Mutations in an antibody Fv against ribosomal protein uL29

The target was large ribosomal subunit protein uL29 from Verrucomicrobiota: MKFKEISEMSSDELRTKKRDMRQESLHLRLQQQSGQLEQPSRLRLIRREVARIETILSQRDAKAEKK

The starting Fv, its residues labelled HC or LC and numbered sequentially along each chain, was: VH: EVQLVESGGGLVQPGGSLRLSCAASGFTLSKADTNWVRQAPGKGLEWVGEIMNIFGFDTTHYAESVKGRFTISRDDSKNSLYLQMNSLKTEDTAVYYCARAEYVVDDNGNYYEIMDPWGQGTTVTVSS VL: DIVMTQTPLSLSVTPGQPASISCKSSQSLLDEDGDNALNWVLQKPGQSPQRLIYEASNRDSGVPDRFSGSGSGTDFTLKISRVEAEDVGVYYCMQSFSLRTFGQGTKLEIK

All structures and effects on binding were computed, and none was measured.

The HC G56L/Y111F plus LC D33E mutant was predicted to grip the target more tightly than the start and became the running best. In CDR-H2, HC Leu56 lay against target Arg47, where glycine had made no lasting contact. HC Phe111 in CDR-H3 kept target Arg52 and exchanged Arg48 for Ala51. In CDR-L1, the longer LC Glu33 gave up hydrogen bonds to the target's N-terminus but met Leu45 and added a salt bridge to Arg52 beside the one to Arg48. The pose shifted, and either packing or charge pairing could have helped.

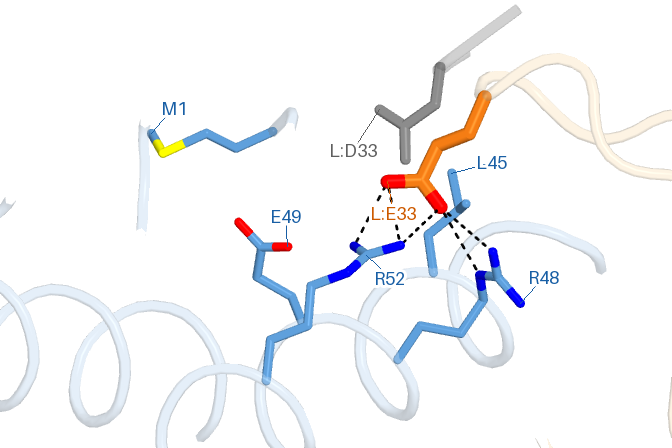
LC D33E near target Met1, Leu45, Arg48, Glu49 and Arg52, with the old side chain gray, the new one orange and target residues blue. Throughout, dashed lines are the polar contacts of just the one model drawn; the discussion ignores those that don't recur across predictions.

The predicted affinity conferred by HC Y103Q roughly equalled that of the running best, and it was not kept. Glutamine at this CDR-H3 position rested on target Ala51 as tyrosine had, suggesting that the ring was dispensable in this pose.

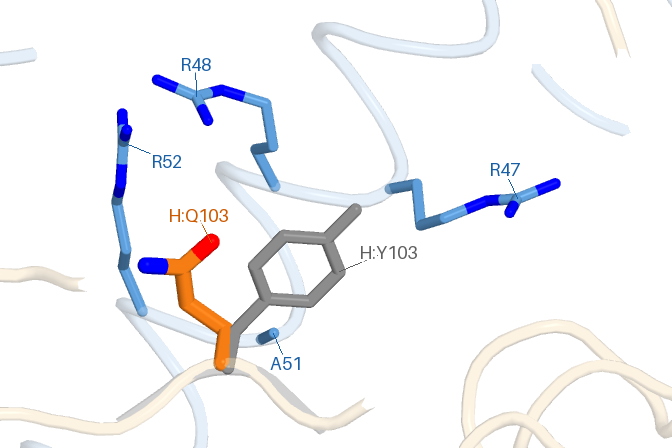
HC Y103Q with target Arg47, Arg48, Ala51 and Arg52.

The LC F97Y mutant was expected to bind about as well as the running best, which stood. The CDR-L3 ring stayed against target Ser41 and gained a hydrogen bond to it, perhaps worth little more than the bonds to water it replaced.

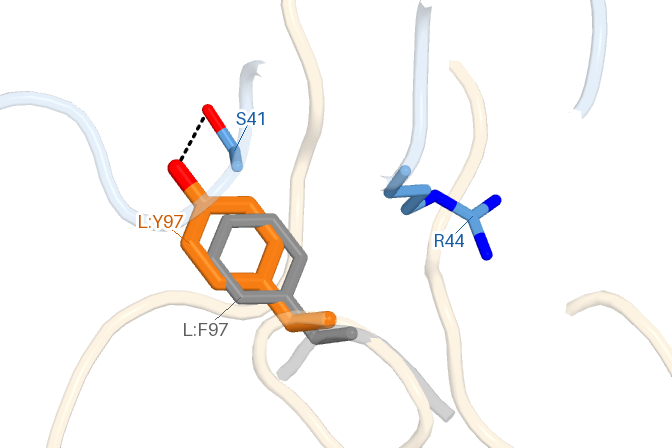
LC F97Y beside target Ser41 and Arg44.

With HC L56E/F57I plus LC E55W, predicted binding deteriorated sharply. HC Leu56 had contacted target Arg47, HC Phe57 had covered Arg22 and Leu26, and LC Glu55 in CDR-L2 had paired with Arg44 and Arg48. The mutant could not be placed reliably, so blaming lost packing or charge pairing remained an inference.

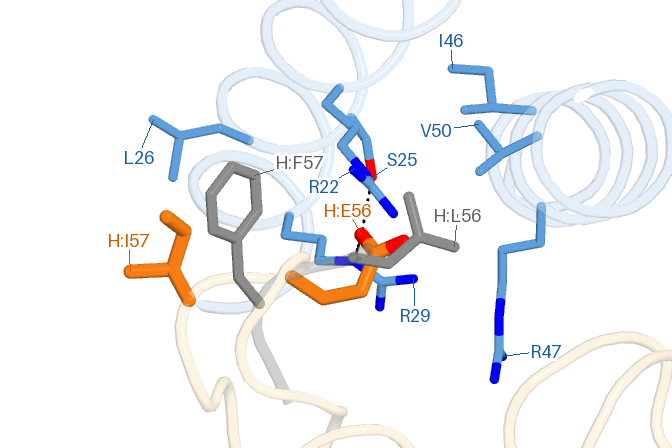
HC L56E/F57I with target Arg22, Leu26, Arg47 and their neighbours.

The HC F111W plus LC D31N/R100E form was predicted to hold the target far less tightly. Beforehand, HC Phe111 lay on target Ala51 and Arg52, LC Asp31 paired with Arg44, and LC Arg100 sat near the similarly charged Arg47. No trustworthy pose emerged to show which mutation did the harm.

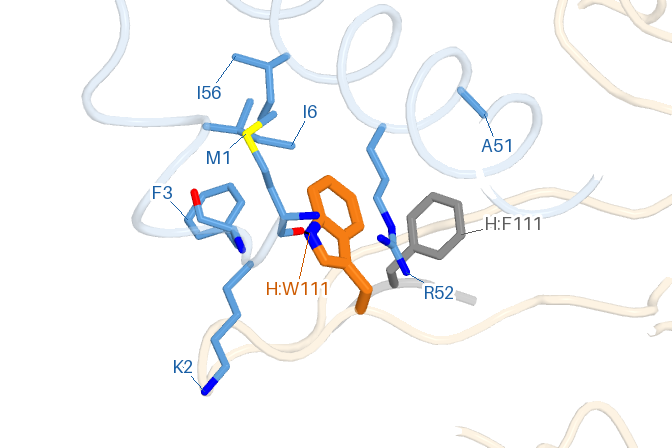
HC F111W near target Phe3, Ile6, Ala51 and Arg52.

The computed affinity of HC T59L plus LC E32D/R100T about matched that of the running best, which was retained. HC Leu59 traded a hydrogen bond to target Arg29 for broader packing across Ser25, Leu26 and Arg29. LC Asp32 still met target Leu45, and LC Thr100 removed a positive charge near Arg47, without net benefit.

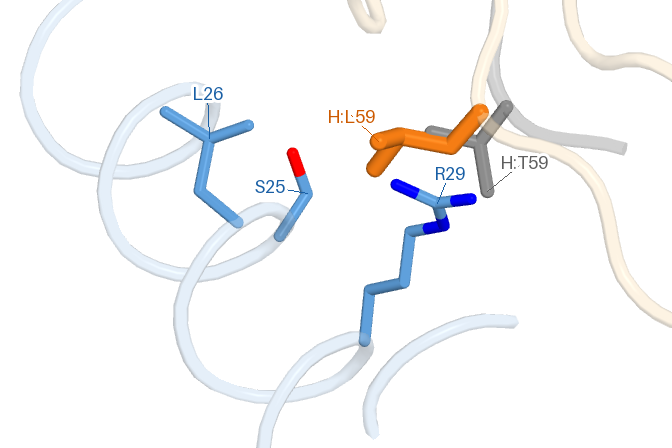
HC T59L beside target Ser25, Leu26 and Arg29.

The HC L56K/V105L plus LC F97L mutant was expected to bind much less readily. The original side chains had touched target Arg47, Phe3 and Ser41, respectively, and their replacements could not be located with confidence. A lysine beside target Arg47 might well have been repelled, though it was not tested alone.

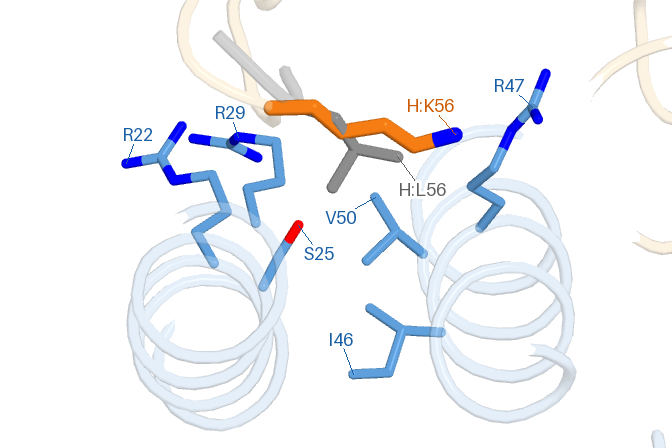
HC L56K near target Arg22, Arg29, Ile46, Arg47 and Val50.

With LC D31N alone, predicted binding improved, and this became the running best. The neutral amide kept contact with target Leu45 but gave up the salt bridge to Arg44. Elsewhere HC Phe55 left target Glu54 for Lys18, Arg22 and Val50, while HC Glu50 and HC Met52 released Arg47. The local contacts did not explain the gain, which may have come from this rearrangement.

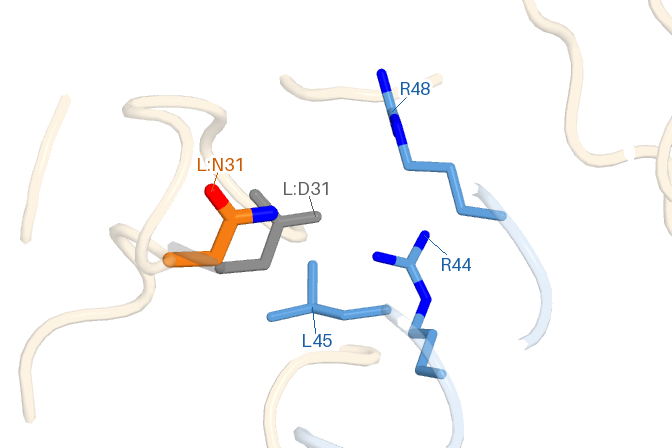
LC D31N with target Arg44, Leu45 and Arg48.

The HC F57G/D58S/V105K form gripped less tightly in the prediction. HC Phe57 had spanned target Arg22, Ser25 and Leu26, whereas glycine only grazed Arg22, and HC Ser58 lost a marginal contact with Arg29. As the pose shifted, HC Lys105 met target Phe3 instead of valine's partners Ala51, Arg52 and Thr55. Reduced packing and a floppier CDR-H2 were plausible causes.

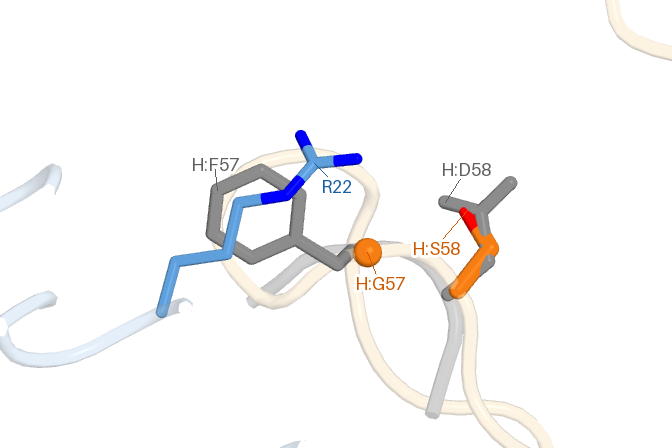
HC F57G/D58S near target Arg22, with the old binder overlaid on the new pose.

The predicted affinity conferred by HC F57A/V105K plus LC N31D exceeded that of the running best, and all three were carried forward. HC Ala57 held target Arg22 and Leu26 despite its size, HC Lys105 again met Phe3, and the restored LC Asp31 paired with both Arg44 and Arg48. In the shifted pose, HC Glu50 and HC Met52 regained target Arg47. Since the preceding mutant shared the lysine and those regained contacts, the difference probably lay at HC 57, HC 58 or LC 31.

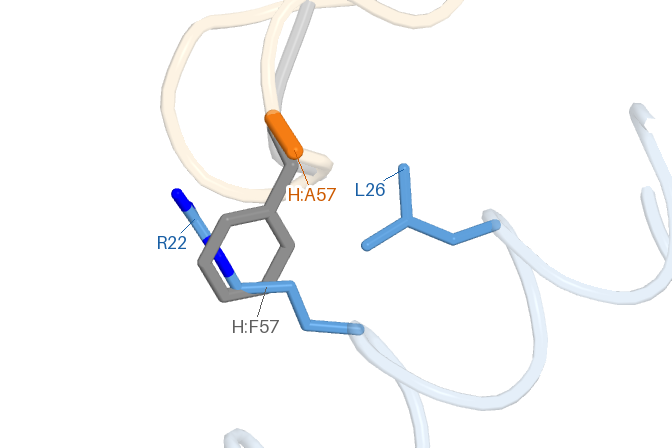
HC F57A near target Arg22 and Leu26, with the old binder overlaid on the new pose.

The HC F55Y/F111W plus LC F97S mutant was expected to bind less readily than this new running best. Both enlarged HC rings kept their target partners, Glu54 for the first and the patch around Phe3 and Ala51 for the second. LC Ser97 replaced packing against target Pro40 and Ser41 with a hydrogen bond to the Pro40 backbone, possibly a poor exchange.

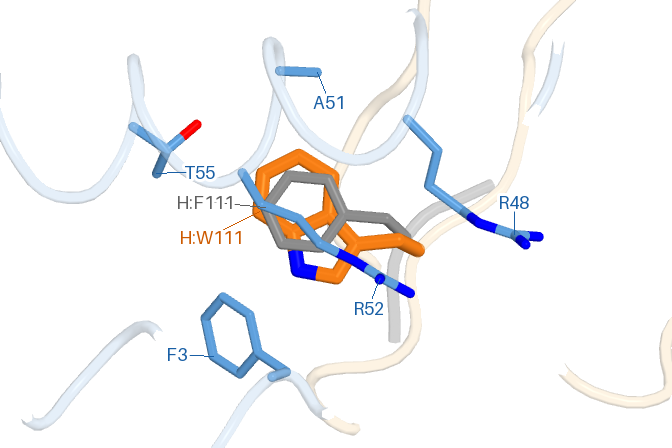
HC F111W with target Phe3, Arg48, Ala51, Arg52 and Thr55.

With LC D31N/N36D/F97V, modelled binding fell steeply. LC Asn31 lost the salt bridges to target Arg44 and Arg48, LC Asp36 found no stable partner, and LC Val97 kept Ser41 but lost Pro40. LC D31N had helped earlier, so either the aspartate mattered more in this pose or the other mutations caused the loss.

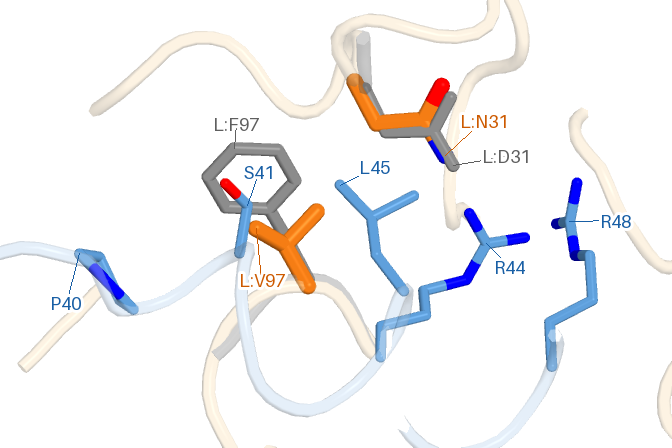
LC D31N/F97V near target Pro40, Ser41, Arg44, Leu45 and Arg48.

The HC M52Y/F111Y plus LC S96K form was predicted to grip far less tightly. HC Tyr52 stayed on target Arg47, although HC Glu50 lost its salt bridge there. HC Tyr111 hydrogen-bonded to target Thr55 but left Phe3 and Ala51. LC Lys96 put a positive charge beside target Arg44, where serine had made a hydrogen bond, so repulsion was a likely contributor.

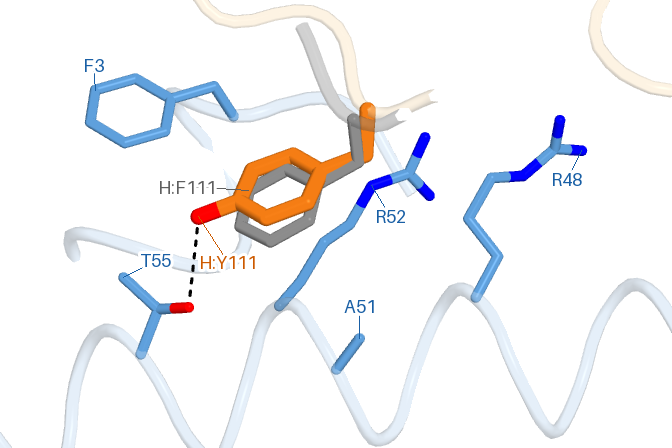
HC F111Y with target Phe3, Arg48, Ala51, Arg52 and Thr55.

The computed affinity of HC F55D/A57D plus LC F97Q was about level with the running best, which stayed. HC Asp55 and HC Asp57 formed salt bridges to target Lys18 and Arg22, respectively. These may have been offset by HC Asp55 lying near target Glu54, and by lost packing on Leu26 and, with LC Gln97, on Pro40.

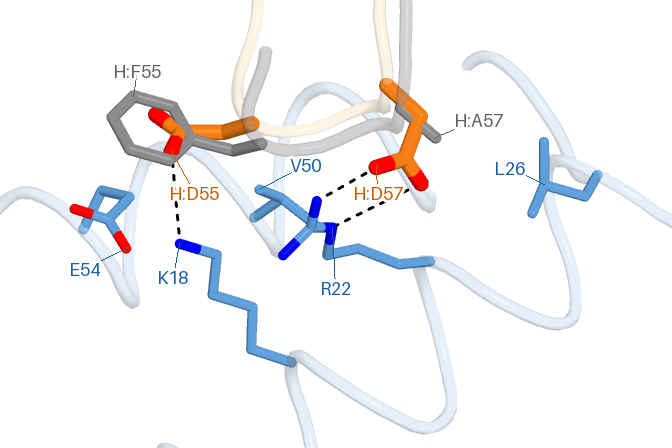
HC F55D/A57D near target Lys18, Arg22, Leu26, Val50 and Glu54.

The single mutant HC L56E was expected to bind far less readily. Leucine had nestled against target Ile46, Arg47 and Val50. Glutamate turned instead to target Ser25 and Arg29, and HC Glu50 lost Arg47. Its new hydrogen bond and salt bridge apparently could not replace nonpolar packing, even on so basic a surface.

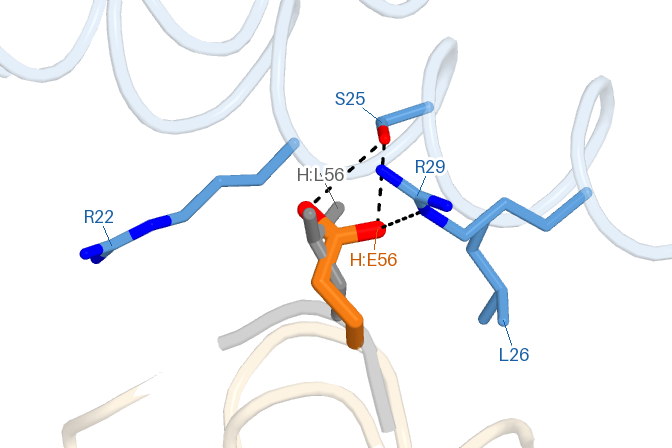
HC L56E near target Arg22, Ser25, Leu26 and Arg29, with the old binder overlaid on the new pose.

With HC L56N/Y103N/E113I, predicted binding deteriorated greatly, and no dependable pose was found. The asparagines replaced HC Leu56 on its nonpolar patch and HC Tyr103 along target Arg47 and Arg48, while isoleucine removed an acid that had only brushed Arg47. Losing the leucine may have been enough.

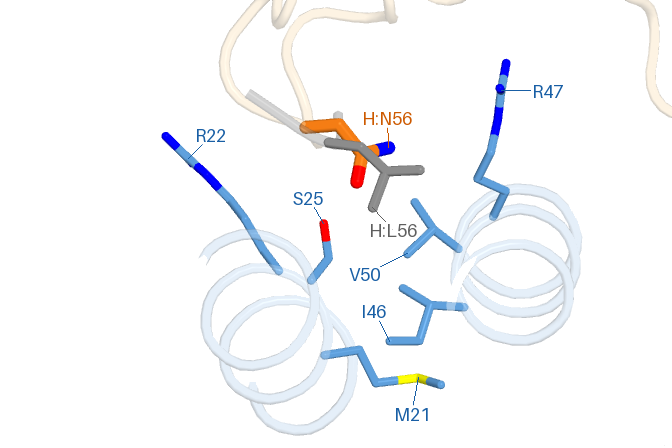
HC L56N with target Met21, Ile46, Arg47, Val50 and their neighbours.

The HC L56S/G109W plus LC N36Y form had a much weaker predicted grip. HC Ser56 kept none of leucine's contacts, and LC Tyr36, like the asparagine, merely skimmed target Arg44. HC Trp109 spread over target Phe3, Thr55, Ile56 and Gln59, where glycine had hardly reached Phe3, but this seemingly could not make up for the leucine.

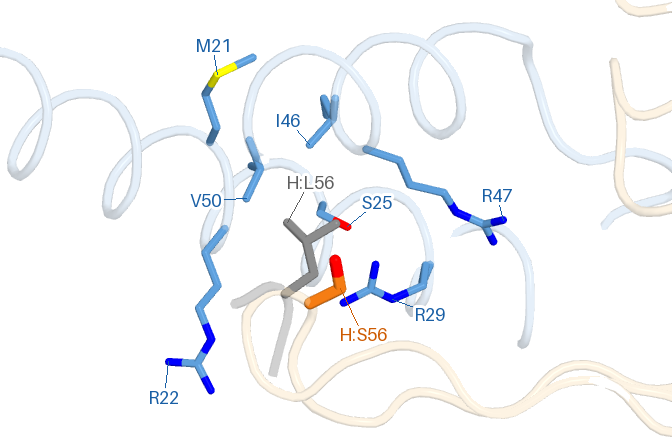
HC L56S near target Ser25, Arg29, Ile46, Arg47 and Val50.

The predicted affinity conferred by HC Y103W/F111Y plus LC L99H trailed that of the running best. HC Trp103 added target Arg44 and Ala51 to its contacts, HC Tyr111 swapped packing on Thr55 for a hydrogen bond, and LC His99 added one to Gln32. Framework contacts with target Gln32 also rearranged, but none of this clearly explained the loss.

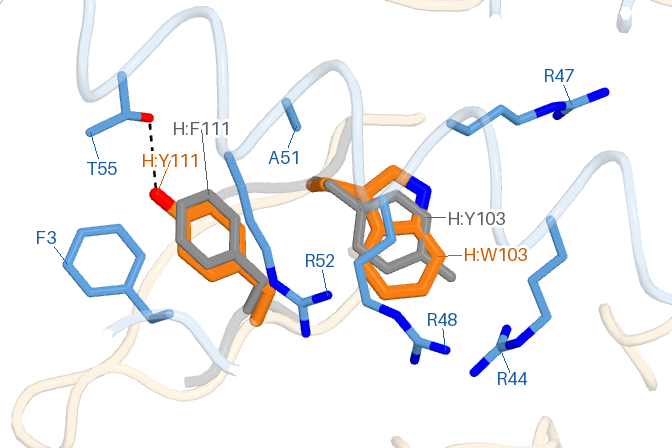
HC Y103W/F111Y with target Arg44, Arg47, Arg48, Ala51, Thr55 and their neighbours.

The best design overall carried HC G56L/F57A/V105K/Y111F plus LC D33E and was predicted to bind far better than the start, with moderate confidence in its interface. Its sequence was: VH: EVQLVESGGGLVQPGGSLRLSCAASGFTLSKADTNWVRQAPGKGLEWVGEIMNIFLADTTHYAESVKGRFTISRDDSKNSLYLQMNSLKTEDTAVYYCARAEYVKDDNGNFYEIMDPWGQGTTVTVSS VL: DIVMTQTPLSLSVTPGQPASISCKSSQSLLDEEGDNALNWVLQKPGQSPQRLIYEASNRDSGVPDRFSGSGSGTDFTLKISRVEAEDVGVYYCMQSFSLRTFGQGTKLEIK

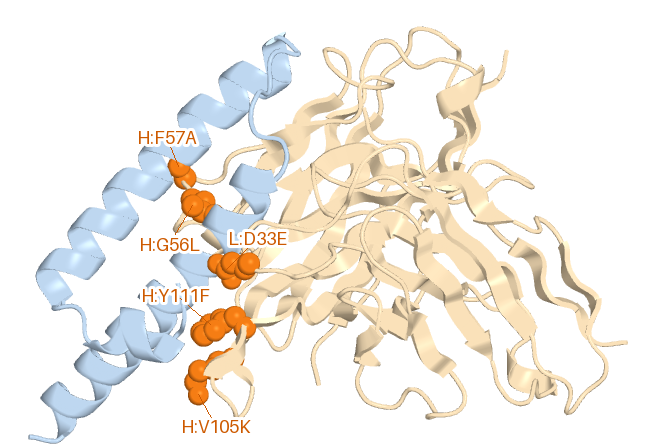
The final complex, with the target pale blue, the binder pale orange and side chains that differ from the start as orange spheres.

Taken together, the predictions favored nonpolar packing combined with acids facing the target's helical arginines. The clearest preference was for leucine at HC 56, against target Ile46, Arg47 and Val50. Every mutant with a polar or charged residue there fared far worse, though only glutamate was tested alone. In the best model, HC Asp33 and HC Glu50 paired with target Arg47, while LC Asp31, LC Glu33, LC Asp35 and LC Glu55 shared Arg44, Arg48 and Arg52, although the value of LC Asp31 seemed to depend on context.

The predictions also leaned toward phenylalanine at HC 111, over target Phe3 and Ala51, alanine rather than glycine at HC 57, and a small hydrogen-bonding residue at LC 96, all judged from combined mutations. HC 55, HC 59, HC 103 and LC 97 tolerated some change. They argued against adding lysine beside target Arg44 or Arg47, and against expecting extra hydrogen bonds or bulkier rings to improve binding by themselves.